# Designing a minibinder for the Hymenobacter DUF4280 domain-containing protein

Target, DUF4280 domain-containing protein from Hymenobacter (possibly one domain of it): MADRPSHEYIQAGALLQCDKGSLPCPLSVPPRTPTVGGQPWCNTNDRDPVVNRLNFGVCAVTQKACPATCQPTQWQNVQTSVDVAGRPALLDSSFIMCAVGGRLTFLTSGQLV

Starting design, an 86-residue minibinder: QRYMSVERAVEVLRKLREAVRRVAGDPEDQEELAEAIRIFVERSRRLRRERRYRRALRELREEMREHFTPAAMERARRIFEYILDQ

Here is the predicted structure of the unmutated complex.
Amino acid sequence: MADRPSHEYIQAGALLQCDKGSLPCPLSVPPRTPTVGGQPWCNTNDRDPVVNRLNFGVCAVTQKACPATCQPTQWQNVQTSVDVAGRPALLDSSFIMCAVGGRLTFLTSGQLV
Amino acid sequence: QRYMSVERAVEVLRKLREAVRRVAGDPEDQEELAEAIRIFVERSRRLRRERRYRRALRELREEMREHFTPAAMERARRIFEYILDQ
Repeated sequence: MADRPSHEYIQAGALLQCDKGSLPCPLSVPPRTPTVGGQPWCNTNDRDPVVNRLNFGVCAVTQKACPATCQPTQWQNVQTSVDVAGRPALLDSSFIMCAVGGRLTFLTSGQLV
Repeated sequence: QRYMSVERAVEVLRKLREAVRRVAGDPEDQEELAEAIRIFVERSRRLRRERRYRRALRELREEMREHFTPAAMERARRIFEYILDQ
């Protein structure tokens, strides 16, 4: 049975995966408001390999470590009606393409159950 | 807010276990993955009494013990002990 049609907003610690990578990555988020349970919400700026500590292991396209080659583009399928520190919020259905060729998607939203 | 199902949590744990095998030769990636595992297990610990969740978690811990350095394993040790060894 398919999951419910509701959307979850993304918080720091959400597990992000790249379909060309060897490991998932918890999304690190700089301090900002709002927070839930002490974890800040994510927004469309959370696409920086250094700031957000993106590392998907060895890239199947380049055969090199992800941090050396990762080039996220722009988040797609975002919640434009919800502002997080001046930018749209991310949803569990949001995704971002890496210019190298990978597709980055969420395994988890980072929210507690 | 919606709750993560046991089935979904088990699926995530299985994917994490596969990742443990993929990073077996890389201590830095092992530490990164151990932190990802710690975060997920902490956030899914409501499911700690579910039989399928516990089985998947035990399998993940054994895979980590086989492949991870002691330093990487230490990052997740406490949450594994809390859930599985109480």

Every structure described here, and every gain, loss or lack of change, is a computed estimate and not a laboratory measurement.

## The helices over L23 and P24

The first variant carries the mutation L33D on the starting design, which serves as the baseline. It is expected to be a much weaker binder. L33 sits on the binder's helix 2, where its nonpolar side chain rests against the target's P24. With aspartate there, the model no longer places the residue reliably. A likely reason is charge: D33 puts a negative group where a greasy one met proline. The baseline stays as it was.

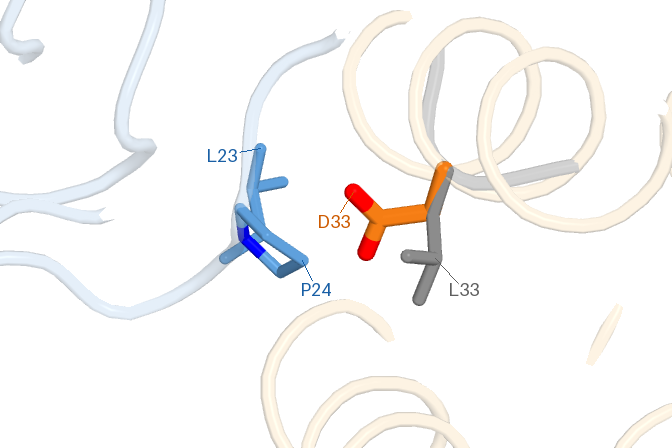
Close-up of L33D, laid onto the earlier design's pose, with the old side chain gray, the new one orange and the target's L23 and P24 blue. Only one of the repeated predictions is pictured each time, with dashes for its possible hydrogen bonds; some don't hold up in repeat predictions, and the text doesn't count them.

The next variant carries L16Y, on the binder's helix 1, and is also predicted to be a much weaker binder than the baseline. L16 makes only slight contact with the target's L15 and P24, and Y16 has no dependable position in the model. Tyrosine is bulkier and more polar than leucine, which may be hard to accommodate here, but the light original contact doesn't explain so large a loss. L16 is kept.

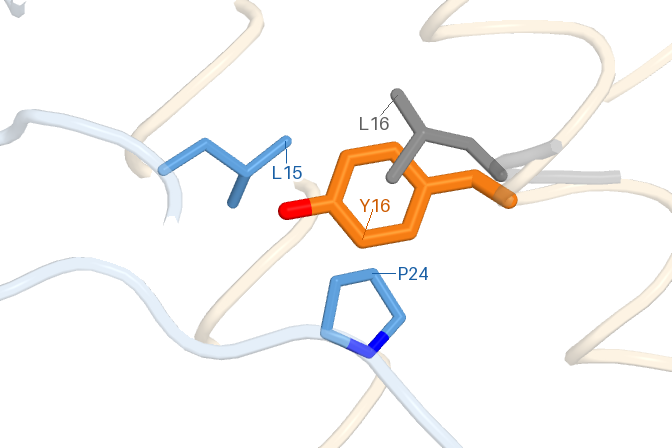
Close-up of L16Y, with the target's L15 and P24.

## The end of helix 2 and the loop beside V113

R46W changes the loop that follows the binder's helix 2, and the variant is expected to be a weaker binder. In the baseline, R46 lies against V113, the last residue of the target chain. The tryptophan's placement is uncertain. The swap removes a positive charge and adds a large aromatic ring, and the contacts can't show which of the two matters. The baseline keeps R46.

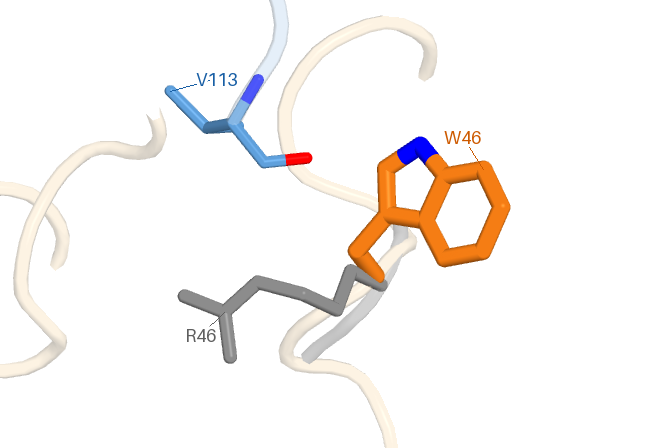
Close-up of R46W, with the target's V113.

S44Q falls in the same loop, and the prediction is a much weaker binder than the baseline. S44 has no lasting contact with the target, and the model can't settle where Q44 goes. Glutamine is larger than serine, but with no contact lost, the interface offers no clear explanation. S44 remains.

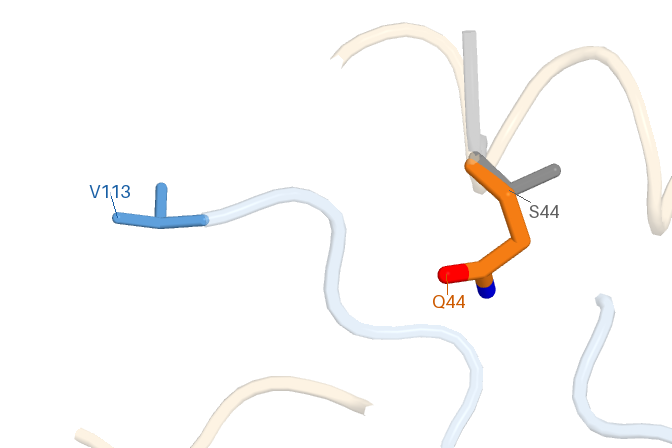
Close-up of S44Q, with the target's V113.

With R43Q, at the end of the binder's helix 2, the variant is expected to bind about as strongly as the baseline. The R43 side chain hydrogen-bonds to the backbone of the target's A12 and G110, and lies against Q39, G110 and L112. Q43 finds substitutes: hydrogen bonds to the backbone of G13 and to T108, plus contact with G110 and L112. Glutamine is uncharged but still able to hydrogen-bond, which probably compensates for the arginine. With no predicted gain, the baseline retains R43.

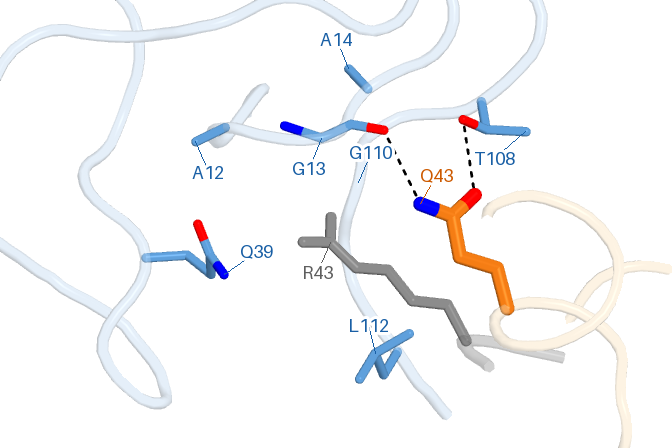
Close-up of R43Q, with the target's A12, G13, A14, Q39, T108, G110 and L112.

## Both helices, from L23 to N55 and G110

V23I is a small enlargement on the binder's helix 1, and its variant is predicted to be a weaker binder. V23 touches the target's L23, one nonpolar side chain against another. Isoleucine has the same character with one more carbon, yet its pose is not trustworthy. Size is therefore the likelier problem than polarity. V23 stays in the baseline.

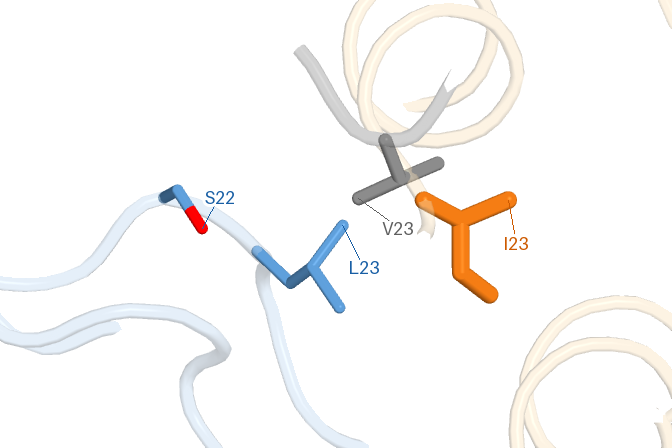
Close-up of V23I, with the target's S22 and L23.

R43L returns to the end of the binder's helix 2, this time with a nonpolar side chain, and the variant is expected to be a weaker binder than the baseline. Leucine can't make the side-chain hydrogen bonds that R43 makes to the backbone of the target's A12 and G110, and the model gives it no clear position. Since Q43 could hydrogen-bond and held its ground, the loss of that ability is a reasonable explanation. R43 is retained.

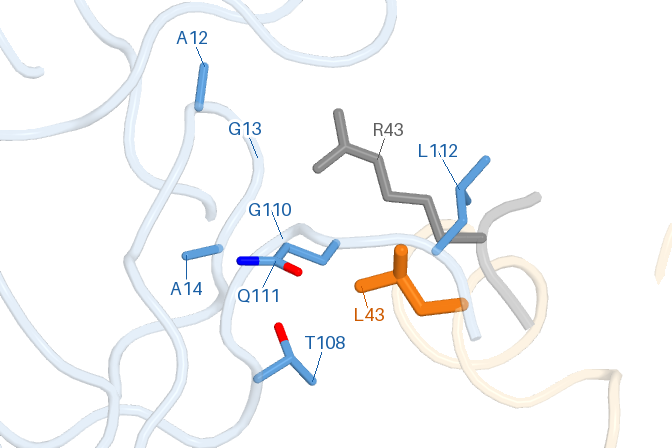
Close-up of R43L, with the target's A12, G13, A14, T108, G110, Q111 and L112.

D29A, near the start of the binder's helix 2, gives a variant expected to be neither stronger nor weaker than the baseline to any clear degree. D29 sits against the target's L23 and hydrogen-bonds to N55. A29 loses that bond and keeps only a light touch on L23. The bond alone thus seems to carry little predicted weight, or its loss is offset by something the contacts don't show. D29 remains for now.

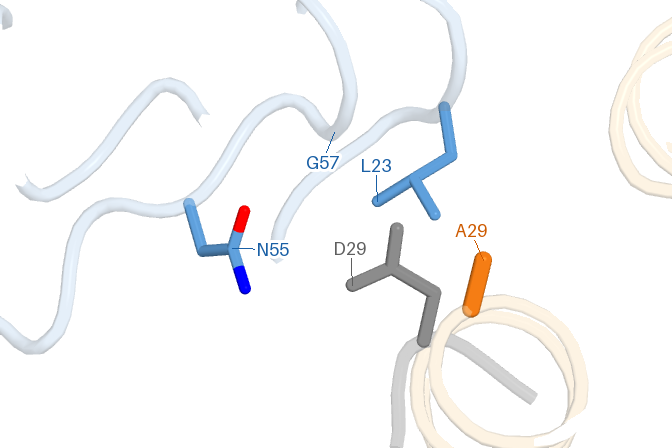
Close-up of D29A, with the target's L23, N55 and G57.

D29N, at the same position, is expected to make a stronger binder. N29 keeps both the contact with the target's L23 and the hydrogen bond to N55, so the plain change is the lost negative charge. That may help, though alanine also removed the charge, along with most of the side chain, without a gain. Elsewhere, binder R43 gains contact with G13 and a backbone hydrogen bond to the backbone of V113, and L47 now meets V113. In exchange, R2 loses its salt bridge with E8 and V23 its contact with L23. D29N is carried forward as the new baseline.

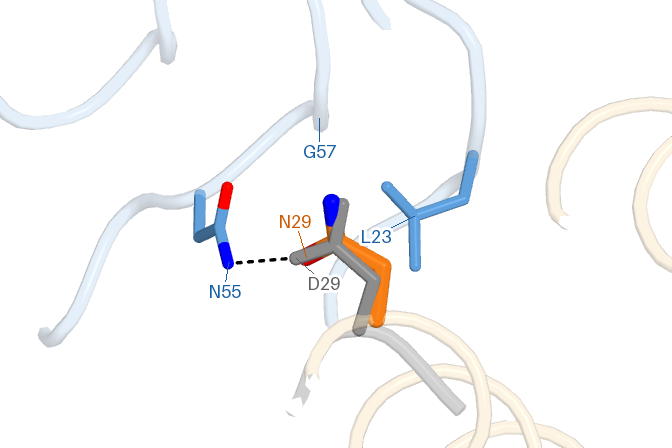
Close-up of D29N, with the target's L23, N55 and G57.

## From L107 to the target's last residues

R8Y, on the binder's helix 1, produces a variant predicted to be a much weaker binder than the new baseline. The R8 side chain hydrogen-bonds to the backbone of the target's L107, and Y8 has no convincing placement. Tyrosine is uncharged, aromatic and a different shape from arginine, so it probably can't replace that bond. R8 stays.

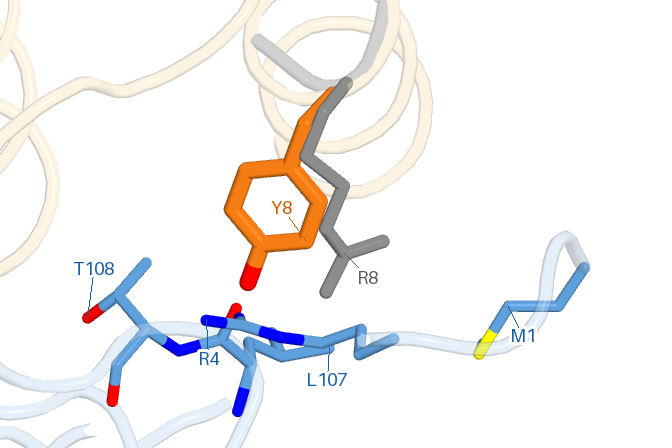
Close-up of R8Y, laid onto the earlier design's pose, with the target's M1, R4, L107 and T108.

R43K keeps the positive charge at the end of the binder's helix 2, but the variant is expected to be a weaker binder. K43 holds the hydrogen bond to the backbone of the target's G110, its contacts with G110 and L112, and the backbone pairing with V113. It loses the bond to A12 and the contact with G13. Lysine has fewer hydrogen-bonding groups than arginine, which fits the loss and suggests that charge alone isn't enough. There are side effects too: K15 gains L107, while Y3 loses V113 and A19 loses L23. The baseline keeps R43.

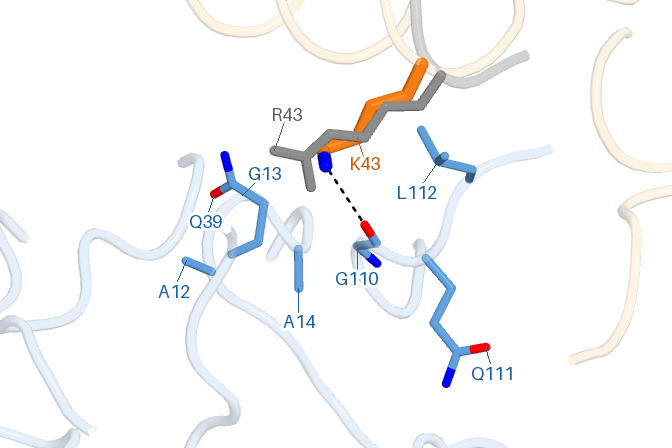
Close-up of R43K, with the target's A12, G13, A14, Q39, G110, Q111 and L112.

Q1N, at the binder's first residue, leaves the predicted binding about level with the baseline. Q1 only grazes the target's Q111, and the shorter N1 has no lasting contact at all. Little was there to lose, which probably accounts for the flat result, even though R43 also gives up its contact with G110. Q1 is kept.

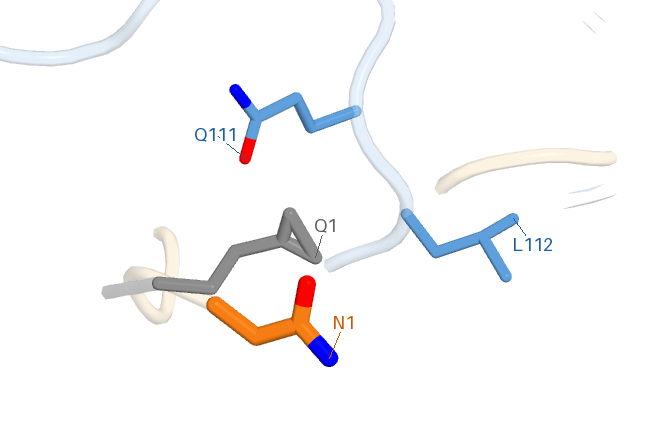
Close-up of Q1N, with the target's Q111 and L112.

## The start of helix 2, near L23, N55 and G57

N29L takes the baseline's asparagine to leucine, and the variant is expected to be a stronger binder. N29 had contact with the target's L23 and a hydrogen bond to N55. L29 gives up both and rests against G57 instead. A larger nonpolar side chain appears to suit this spot better than the polar one, and here, as with alanine, the bond to N55 proves dispensable in the prediction. L29 enters the baseline.

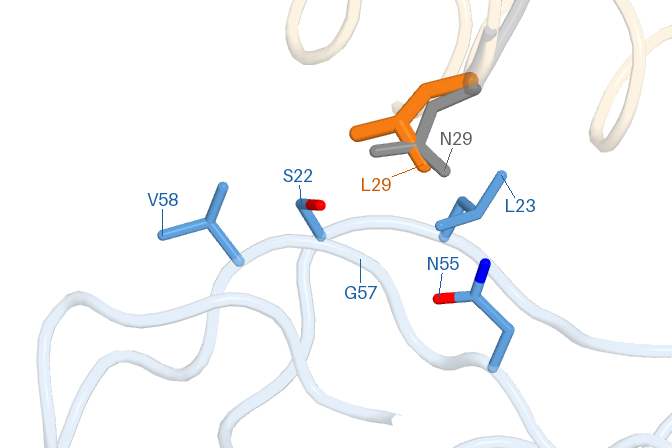
Close-up of N29L, with the target's S22, L23, N55, G57 and V58.

E32Q lies one helical turn further along the binder's helix 2, and this variant is also predicted to be a stronger binder than its baseline. E32 paired with the target's R53 in the starting design, but in the current baseline it makes only marginal contact with L23 and N55. Q32 sits against L23, and its side chain hydrogen-bonds to the backbone of P24 and N55. A neutral side chain that can hydrogen-bond seems a better match than a charged one. V12 also gains L107 and L29 gains L23, while L33 loses L23 and F40 loses L15. Q32 is carried forward.

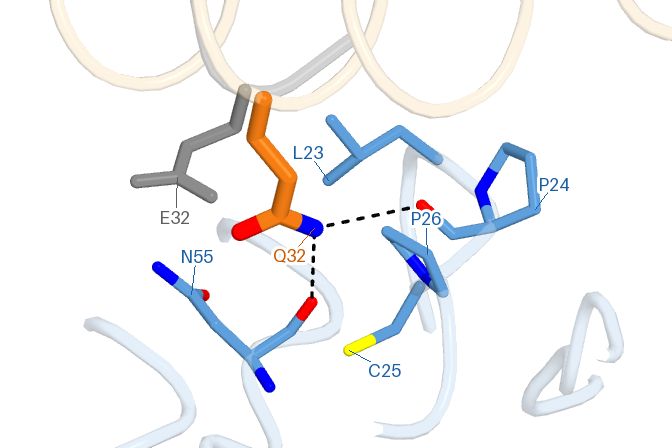
Close-up of E32Q, with the target's L23, P24, C25, P26 and N55.

## Helix 1 and the V113 loop

V12T, on the binder's helix 1, is expected to yield a much weaker binder. V12 touches the target's L107 and T108, and T12 keeps only L107. The two side chains are close in size, so the added polarity is the likely cause. R8 also loses its hydrogen bond to the backbone of L107, the same bond at stake in R8Y. V12 remains in the baseline.

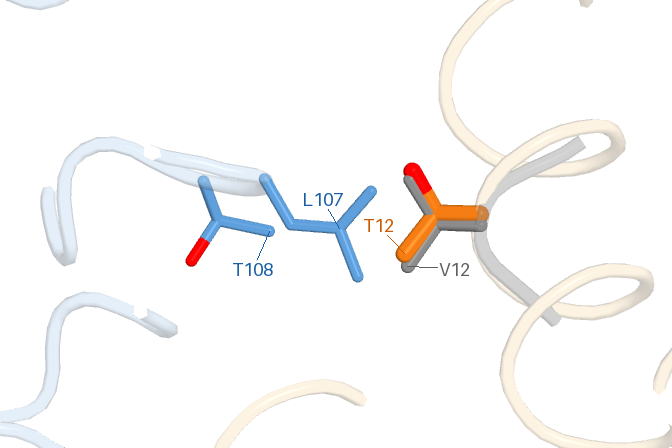
Close-up of V12T, with the target's L107 and T108.

L47A trims a side chain in the loop after the binder's helix 2, and the variant is predicted to be a stronger binder. L47 rested against the target's V113. A47 still does, and its backbone now hydrogen-bonds to the backbone of V113, as do those of R45 and R46. The smaller side chain may let the loop settle closer to the target. The cost is R43's contact with G110 and S44's with V113. A47 joins the baseline.

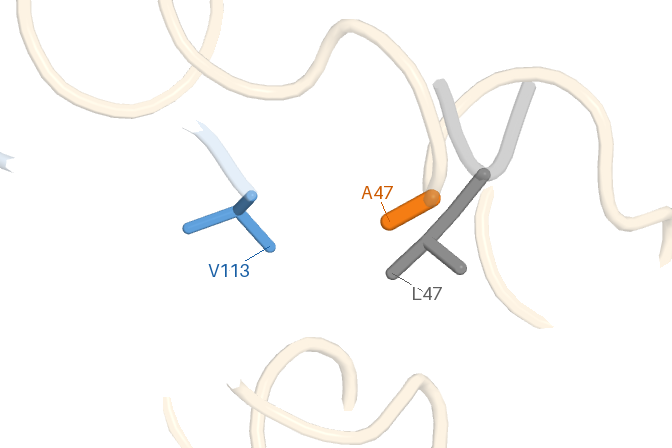
Close-up of L47A, with the target's V113.

R22K, on the binder's helix 1, is expected to bind about as well as the baseline. The R22 side chain hydrogen-bonds to the backbone of the target's S22. K22 loses that bond but stays in contact with the same residue. Both side chains are long and positively charged, which may be why the exchange is neutral. R22 is kept.

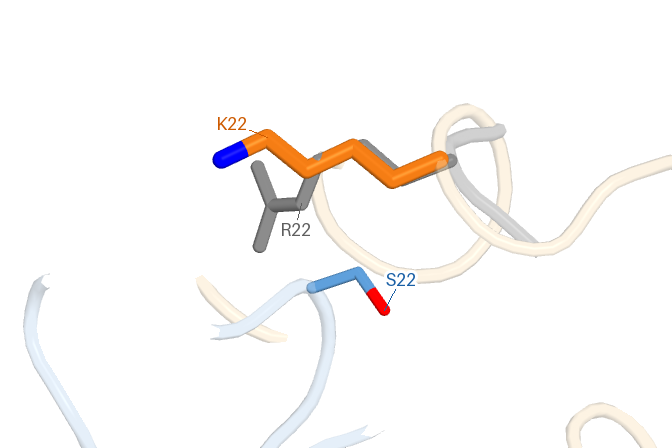
Close-up of R22K, with the target's S22.

V23M revisits the valine on the binder's helix 1, and the variant is predicted to be a much weaker binder. M23 keeps the target's L23 and even adds S22, so its own contacts don't explain the drop. Binder A36 does lose its contact with L15. As with isoleucine, the longer side chain is probably too large for this place. V23 stays.

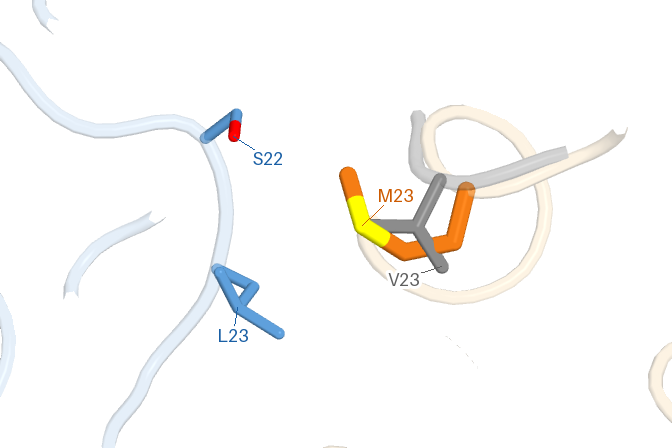
Close-up of V23M, with the target's S22 and L23.

## The resulting design

The best design overall is the starting sequence with D29L/E32Q/L47A, and it is expected to be a much stronger binder than the start: QRYMSVERAVEVLRKLREAVRRVAGDPELQEQLAEAIRIFVERSRRARRERRYRRALRELREEMREHFTPAAMERARRIFEYILDQ

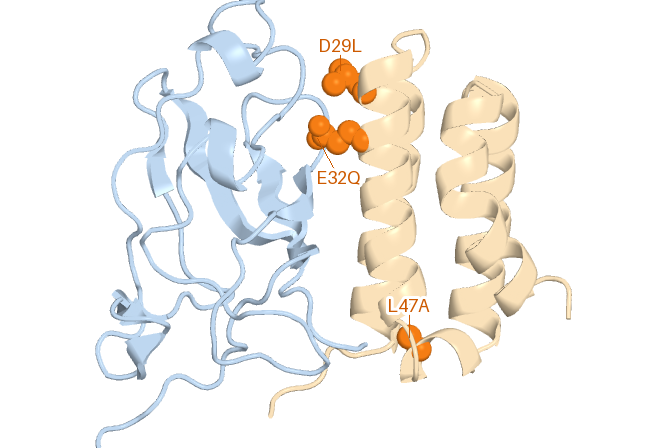
The whole final complex, with the target pale blue, the binder pale orange and the side chains that differ from the start as orange spheres.

## What this target wants from a binder

The predictions favor a nonpolar core of modest size. V12 meets the target's L107 and T108, V23 meets L23, and L33 meets P24. Polarity is penalized at 12, charge at 33, and extra length at 23, where both larger side chains lose. In the final model A36, I39 and F40 extend this surface over L15, G13, P26, T108 and V113, though none of them was varied.

At the rim, exposed backbone on the target rewards side chains that can hydrogen-bond. Position 43 wants arginine or glutamine; lysine and leucine are both predicted to be weaker. R8 looks important for L107, although tyrosine is the only replacement tried. At 22, arginine and lysine appear interchangeable.

The start of helix 2 is best kept free of negative charge. Leucine is favored at 29 and glutamine at 32, near L23, N55 and G57. Removing the charge is not sufficient by itself, since alanine at 29 brings no gain.

Beside V113, a small residue at 47 is favored, along with backbone pairing from the loop. Bulkier replacements at 44 and 46 are best avoided, as is tyrosine at 16, though the contacts leave the reasons open at all three. Position 1 seems to matter little.